Designing a Minibinder for Streptococcal Phage Tail Assembly Chaperone G

The target is phage tail assembly chaperone G from Streptococcus, or possibly one domain of it. The site is mostly helical, with tyrosine and leucine side chains among charged residues, and includes an acidic loop.

Target sequence: MSKLKITIKNKYGEEEVRRSKEITARDYRDFLVLRKKTESEEVDAVEVFDLELEFIVGLFEDVTVDELLDYTDYRQIYEIYLKVYEHLVGGGSDDEEGKK

Starting binder, 92 residues: SDEGLSPEEREVRRSNQLAYEFFLMQVPKLVRQFRHAHPGGSPALFRRVEQIVERQTREAEKLFGKPVDEFNADEAVDAIFAIHDELDELAQ

Folding the sequences together gives this model.
């Protein structure tokens, strides 16, 4: 399985599980490009945050940057990014702890 | 070593290794962002940044009863967030 699951909040504060598109080697390459950009001394905190959000959103058909910015707190965004990292680097393990 | 570990124990170890790698990626990024935002900052200011990182890491280790390289995902994120929050307070 190469799909990733994340939990986000909707505008009512309710949690929703979203599933990624099929994650490909191109997505991993794009992650390495993201890391190169965001680990540069030339990029400020807002630009890093925006780049990371755009990368995360690009893995899904049904997640938008505004949805994350408006309804998901900063800690939860860190948790999402860690799950993305684990999936891309850790070999694509599916998160079985979703809505079971 | 992985020898003698159950499949579940190996998965936990791998998951914790990934969480630690994420911590090592995120914390230096927070420090670089702070430095970028304070180009005229004094050496004393940046020593305080280093002290915050060190202290918050030690406090998280005390809280969770283990070294940071054994944290699970939730614990690693808690430690990153504690560092982020105190750096934000320092920046004000």
């Amino acid at each position: 399985m190469s799909k990733l699951k994340i939990t986000i909040k909707n505008k009512y504060g309710e949690e929703e599980v979203r599933r990624s598109k099929e994650i490909t080697a191109r997505d991993y390459r794009d992650f390495l490009v993201l890391r190169k950009k965001t680990e540069s001394e030339e990029v400020d905190a807002v630009e890093v945050f925006d780049l990371e959000l755009e990368f995360i959103v690009g893995l899904f058909e049904d997640v938008t940057v505004d949805e994350l910015l408006d309804y998901t707190d900063y800690r939860q965004i860190y948790e999402i990014y860690l799950k993305v990292y684990e999936h891309l680097v850790g070999g694509g393990s599916d998160d079985e702890e979703g809505k079971k | 070593s992985d020898e003698g570990l159950s499949p579940e124990e190996r998965e936990v170890r791998r998951s914790n290794q990934l969480a630690y790698e994420f911590f090592l990626m995120q914390v230096p990024k927070l420090v670089r962002q702070f430095r970028h935002a304070h180009p005229g900052g004094s050496p004393a200011l940046f020593r305080r940044v280093e002290q915050i990182v060190e202290r918050q890491t030690r406090e998280a280790e005390k809280l969770f009863g283990k070294p940071v390289d054994e944290f699970n995902a939730d614990e690693a994120v808690d430690a990153i967030f504690a560092i982020h929050d105190e750096l934000d307070e320092l920046a004000q």

The binder meets the target through helix 1 (L18 to H36) and helix 3 (A73 to H84). Each round mutates the reference, meaning the best design so far, and is compared with it. All structures and outcomes here are model predictions, not experimental measurements.

Round 1. F22L changes a helix 1 phenylalanine that rests against the target's Y81, L82 and Y85. Predicted binding is sharply reduced, and the starting design stays the reference. The variant cannot be placed confidently on the target. Leucine is still hydrophobic, but probably cannot replace a flat ring among these tyrosines.

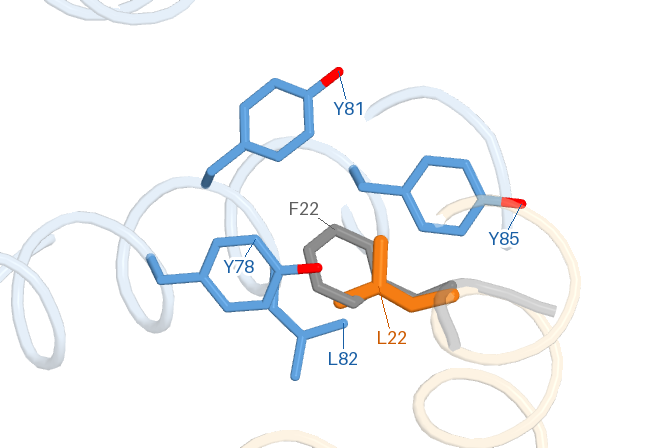
F22L beside target Y78, Y81, L82 and Y85, with the old side chain gray, the new one orange and target residues blue. Throughout, dashed lines are the polar contacts of just the one model drawn; a bond that most other predictions lack is treated as absent in the text.

Round 2. H36R replaces a helix 1 histidine touching the target's D44. Predicted binding is reduced. Arginine lies against target E42 and V43 without forming a salt bridge, so its charge may go unrewarded. New hydrogen bonds from binder R14 and K29 do not compensate.

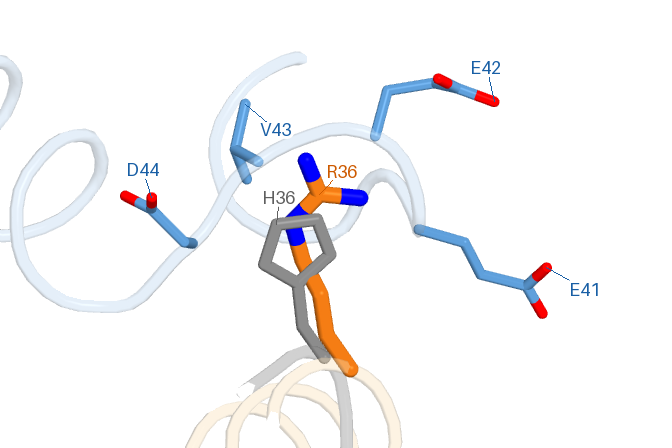
H36R beside target E41, E42, V43 and D44.

Round 3. A73M lengthens a helix 3 alanine in contact with the target's L82. The result is a large reduction in predicted binding. No reliable complex emerges, perhaps because methionine needs more room than this spot offers.

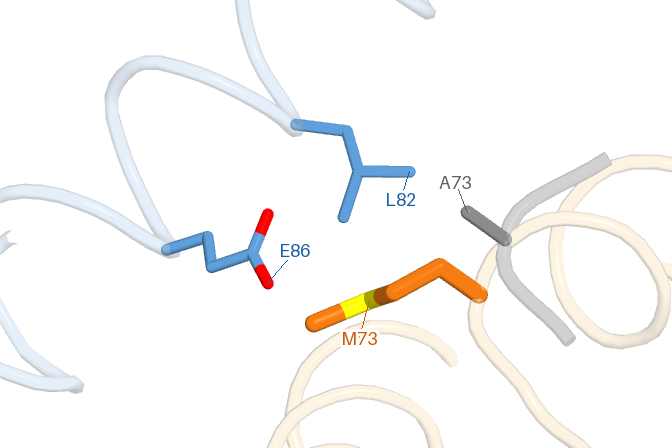
A73M beside target L82 and E86.

Round 4. F22V and Q26I alter neighbours on helix 1, which both touch the target's Y81, with F22 also reaching L82 and Y85. Predicted binding is greatly reduced, and the binder's placement becomes uncertain. Losing the ring could suffice, as round 1 suggests, but the effects cannot be separated.

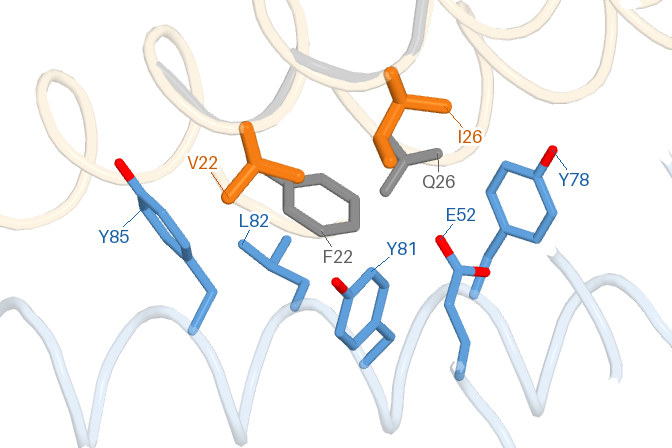
F22V and Q26I, laid onto the earlier design's pose, near target Y78, Y81, L82 and Y85.

Round 5. V77K puts a charge on helix 3, where valine touches the target's R75 and E79. This reduces predicted binding. Lysine meets target Y78 and forms a salt bridge with E79, but binder L18, E21 and A73 lose contact with target E86, Y85 and L82, respectively. The new pairing seems to cost packing elsewhere.

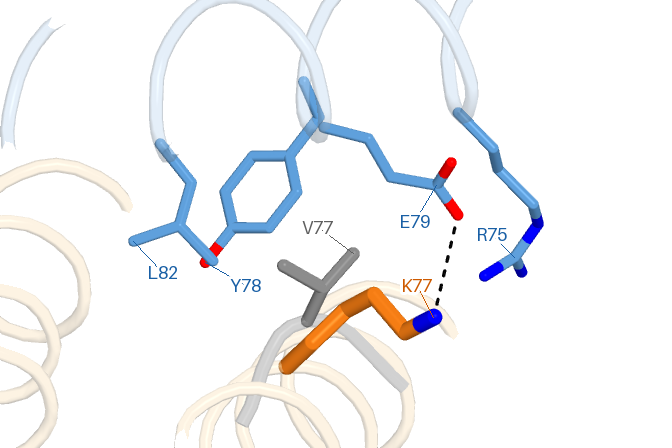
V77K beside target R75, Y78, E79 and L82.

Round 6. F81R replaces a helix 3 ring lying against the target's Y74 and R75. Predicted binding is essentially unchanged, and the reference stays. Arginine brings like charge close to target R75, while binder V77 and H84 gain contact with target Y78. These effects may cancel, and the ring appears dispensable.

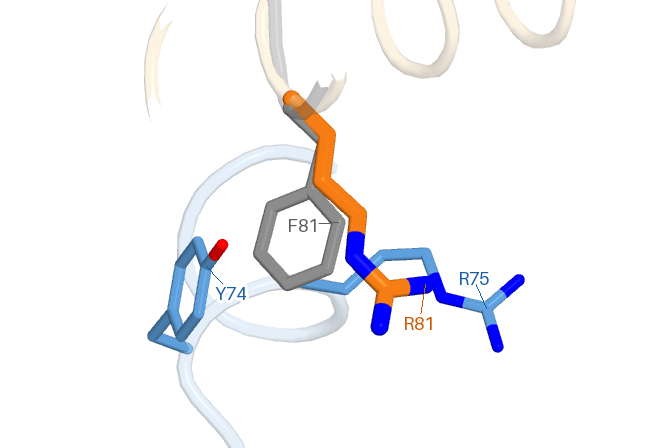
F81R beside target Y74 and R75.

Round 7. K29R alters a helix 1 lysine that touches the target's T38 and forms a salt bridge with E52. Although the charge is kept, predicted binding is reduced. Arginine retains the bridge but meets target V48 instead of T38, and binder H84 loses target Y74. Shape probably matters alongside charge.

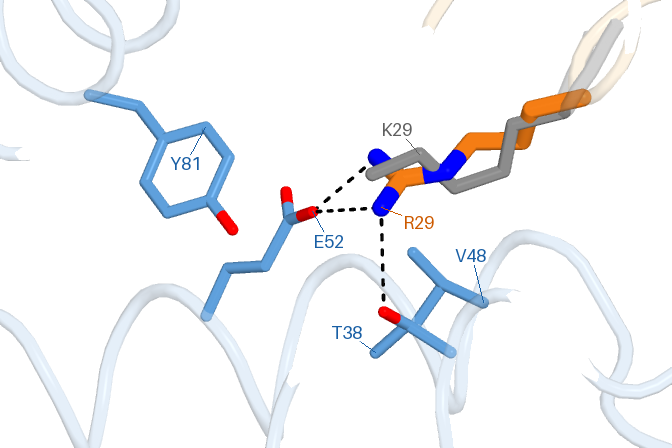
K29R beside target T38, V48, E52 and Y81.

Round 8. F22W enlarges the ring against the target's Y81, L82 and Y85, while K29R again changes the partner of target T38 and E52. Predicted binding is reduced steeply, with no dependable binding geometry. K29R alone was milder, which suggests that tryptophan fits poorly, at least in this combination.

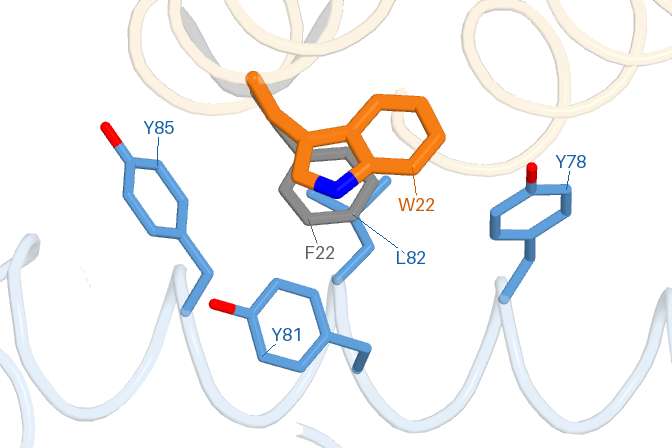
F22W beside target Y78, Y81, L82 and Y85.

Round 9. F22N puts a polar amide where the ring meets the target's Y81, L82 and Y85, and F81W enlarges the residue against target Y74 and R75. The pair greatly reduces predicted binding. The model settles on no clear arrangement. Asparagine plausibly suits this hydrophobic patch badly, though neither mutation is tested alone.

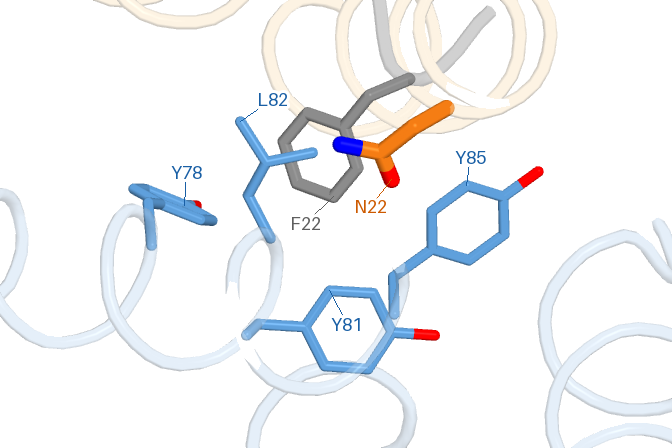
F22N beside target Y78, Y81, L82 and Y85.

Round 10. E21P replaces a helix 1 glutamate that leans on the target's Y85 and hydrogen-bonds to it. Predicted binding is reduced. Proline keeps the contact without the hydrogen bond, and binder L18 loses target V89 and G90. Proline may also distort the helix.

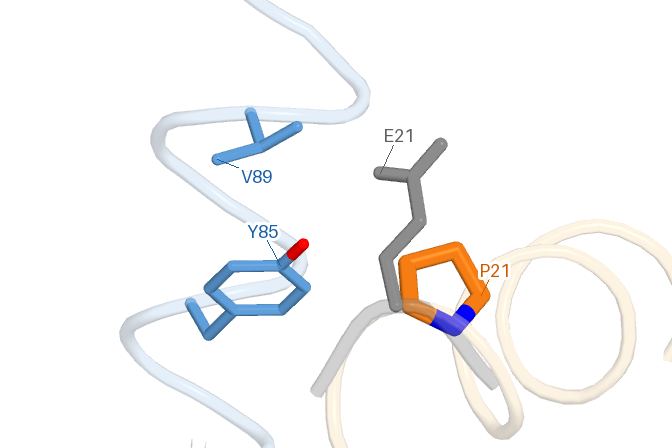
E21P beside target Y85 and V89.

Round 11. F22L, at the contact with the target's Y81, L82 and Y85, is paired with L30T, where leucine only grazes target Y78. Predicted binding is strongly reduced, and the complex is poorly defined. F22L does this alone, so little can be learned about L30T.

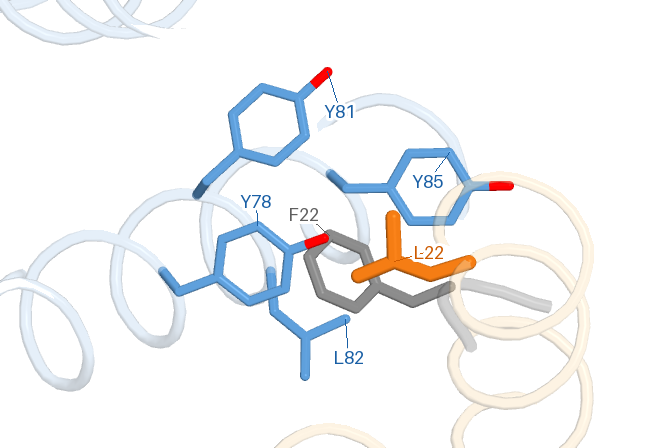
F22L beside target Y78, Y81, L82 and Y85.

Round 12. A73T adds a branch and a hydroxyl to the alanine touching the target's L82. Here predicted binding is reduced, though less than with methionine. Threonine keeps that contact and hydrogen-bonds to target E86. These contacts do not explain the decline.

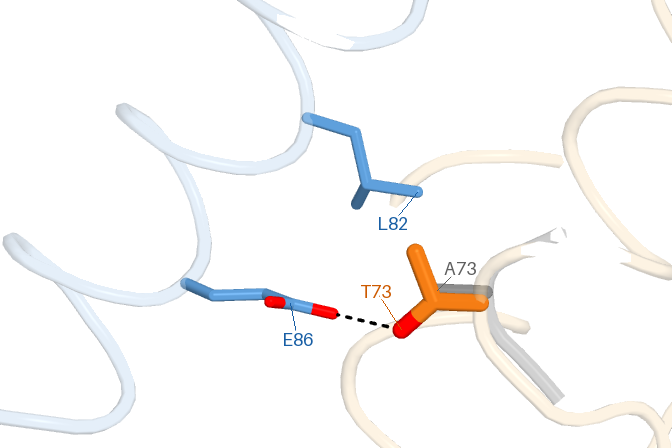
A73T beside target L82 and E86.

Round 13. K29H swaps the lysine that meets the target's T38 and E52 for a shorter ring. A large reduction in predicted binding follows, with no trustworthy placement. Histidine is mostly neutral and probably cannot maintain the salt bridge that both lysine and arginine make.

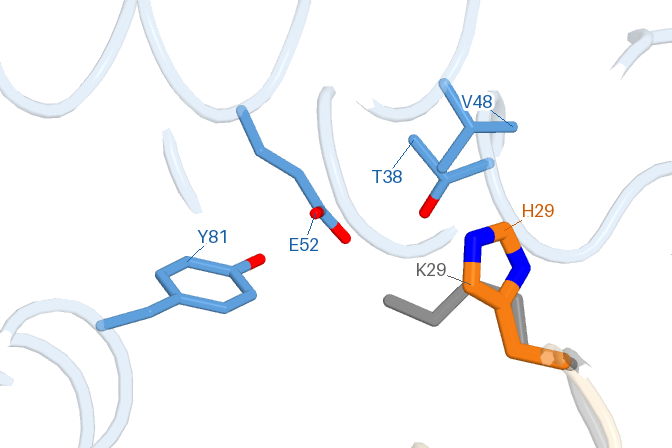
K29H beside target T38, V48, E52 and Y81.

Round 14. Q33L replaces a helix 1 glutamine touching the target's A45. Predicted binding is improved, and this variant becomes the reference. Leucine covers target D44, A45 and V48, while binder K29 also reaches V48 and binder R32 hydrogen-bonds to the target's T38 backbone. A nonpolar side chain likely suits the small alanine and valine patch better than an amide.

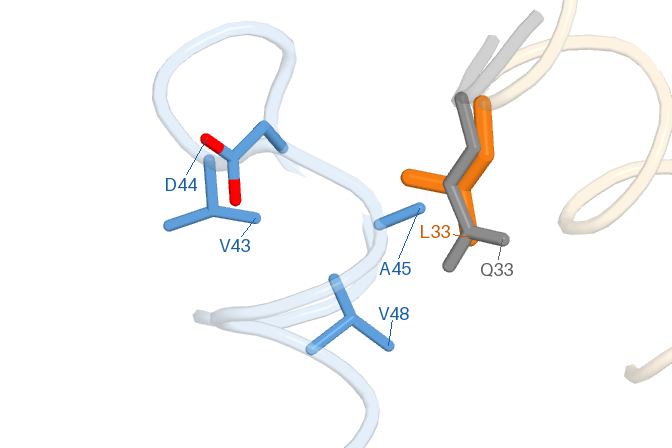
Q33L beside target V43, D44, A45 and V48.

Round 15. H36V shortens the histidine, which now touches the target's V43 and D44. This leaves predicted binding about the same, so H36 is kept. Valine contacts target E41 and D44. Given round 2, a compact side chain may sit more easily against this loop than a long one.

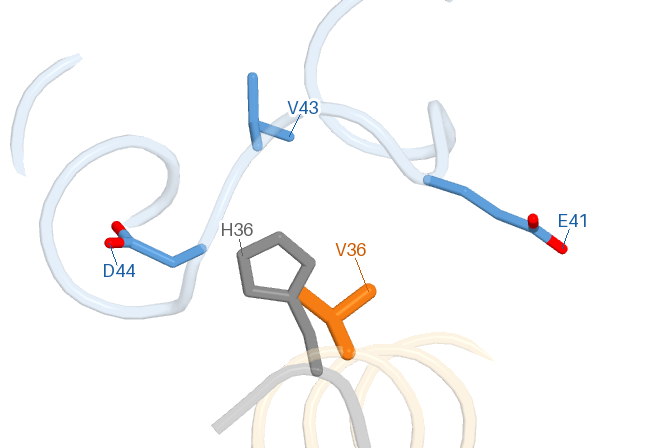
H36V beside target E41, V43 and D44.

Round 16. F22L and Q26F remove the ring against the target's Y81, L82 and Y85 and introduce one a turn along, where glutamine touches target Y81. Predicted binding is heavily reduced, and the model cannot position the binder with confidence. Neither the added ring nor the inherited Q33L makes up for F22L.

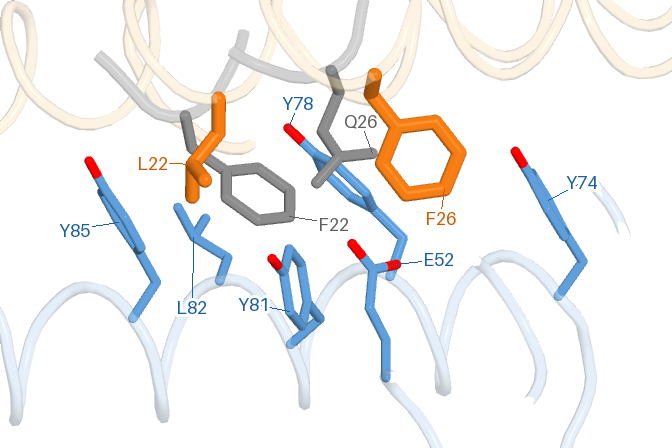
F22L and Q26F near target Y78, Y81, L82 and Y85.

Round 17. M25K replaces a helix 1 methionine lying against the target's R35 and Y85. The mutation sharply reduces predicted binding. No convincing complex is found, probably because lysine brings a partly buried positive charge close to target R35.

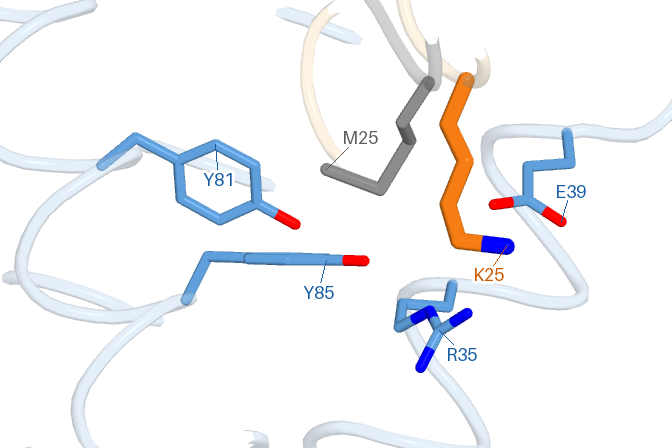
M25K beside target R35, E39, Y81 and Y85.

Round 18. F81V shrinks the helix 3 residue resting on the target's Y74 and R75. Predicted binding is greatly improved, making this the new reference, with Q33L retained. Valine contacts target R75 and Y78, and binder F22 now reaches Y78 too. Binder R32 shifts from target E39 and E41 to the V43 backbone. A compact nonpolar side chain may let both helices settle around target Y78, without the repulsion that arginine brought.

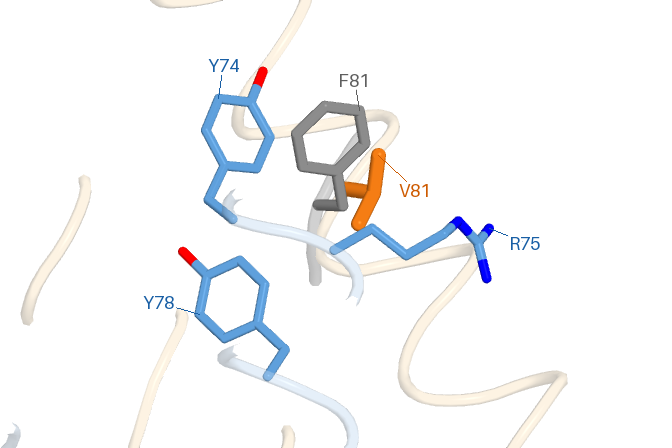
F81V beside target Y74, R75 and Y78.

Round 19. P28A replaces a helix 1 proline with no lasting target contact, and A73D changes the alanine against the target's L82. Together they improve predicted binding, and both are carried forward. A28 makes no steady contact either, while D73 keeps L82 but brings like charge near target E86. Binder L33 regains contact with target D44 and V48. Removing proline may steady the helix, but neither mutation can be credited alone.

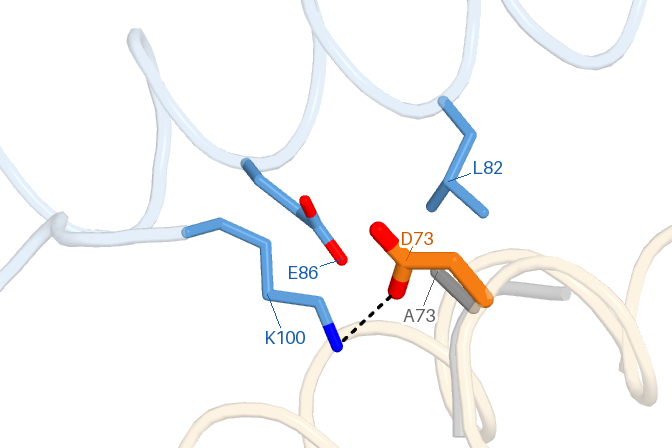
A73D beside target L82, E86 and K100.

The best design carries P28A, Q33L, A73D and F81V. Its predicted binding is greatly improved over the start, and its interface is modelled with confidence.

Final sequence: SDEGLSPEEREVRRSNQLAYEFFLMQVAKLVRLFRHAHPGGSPALFRRVEQIVERQTREAEKLFGKPVDEFNDDEAVDAIVAIHDELDELAQ

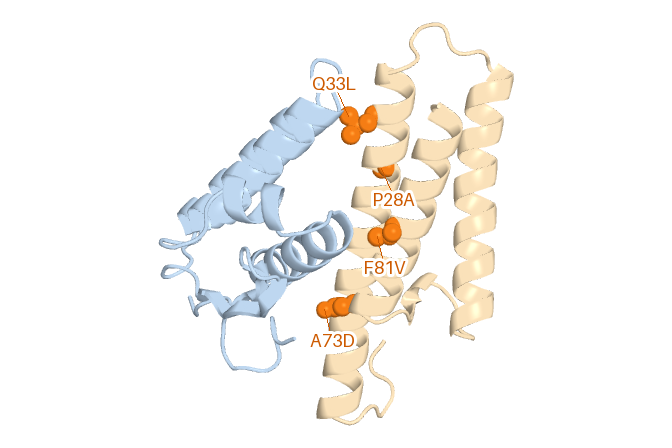
The final complex, with the target pale blue, the binder pale orange and side chains that differ from the start as orange spheres.

The predictions favor a hydrophobic centre against the target's Y78, Y81, L82 and Y85. Binder position 22 prefers phenylalanine, since every variant lacking it fares far worse, although only leucine is tested alone. Beside it, methionine at 25 covers target R35 and Y85, and glutamate at 21 hydrogen-bonds to Y85. Further along helix 1, the predictions favor lysine at 29 for target E52, leucine at 33 for target A45 and V48, and histidine or valine at 36.

On helix 3, compact valines at 77 and 81 suit the surface around target R75 and Y78. Position 73 accepts alanine, or aspartate in the company of P28A.

The predictions argue against proline at binder position 21, lysine at 25 or 77, arginine or histidine at 29, arginine at 36, and methionine or threonine at 73. An added salt bridge or hydrogen bond is not enough on its own, and the clearest predicted gains come from well-fitted nonpolar side chains.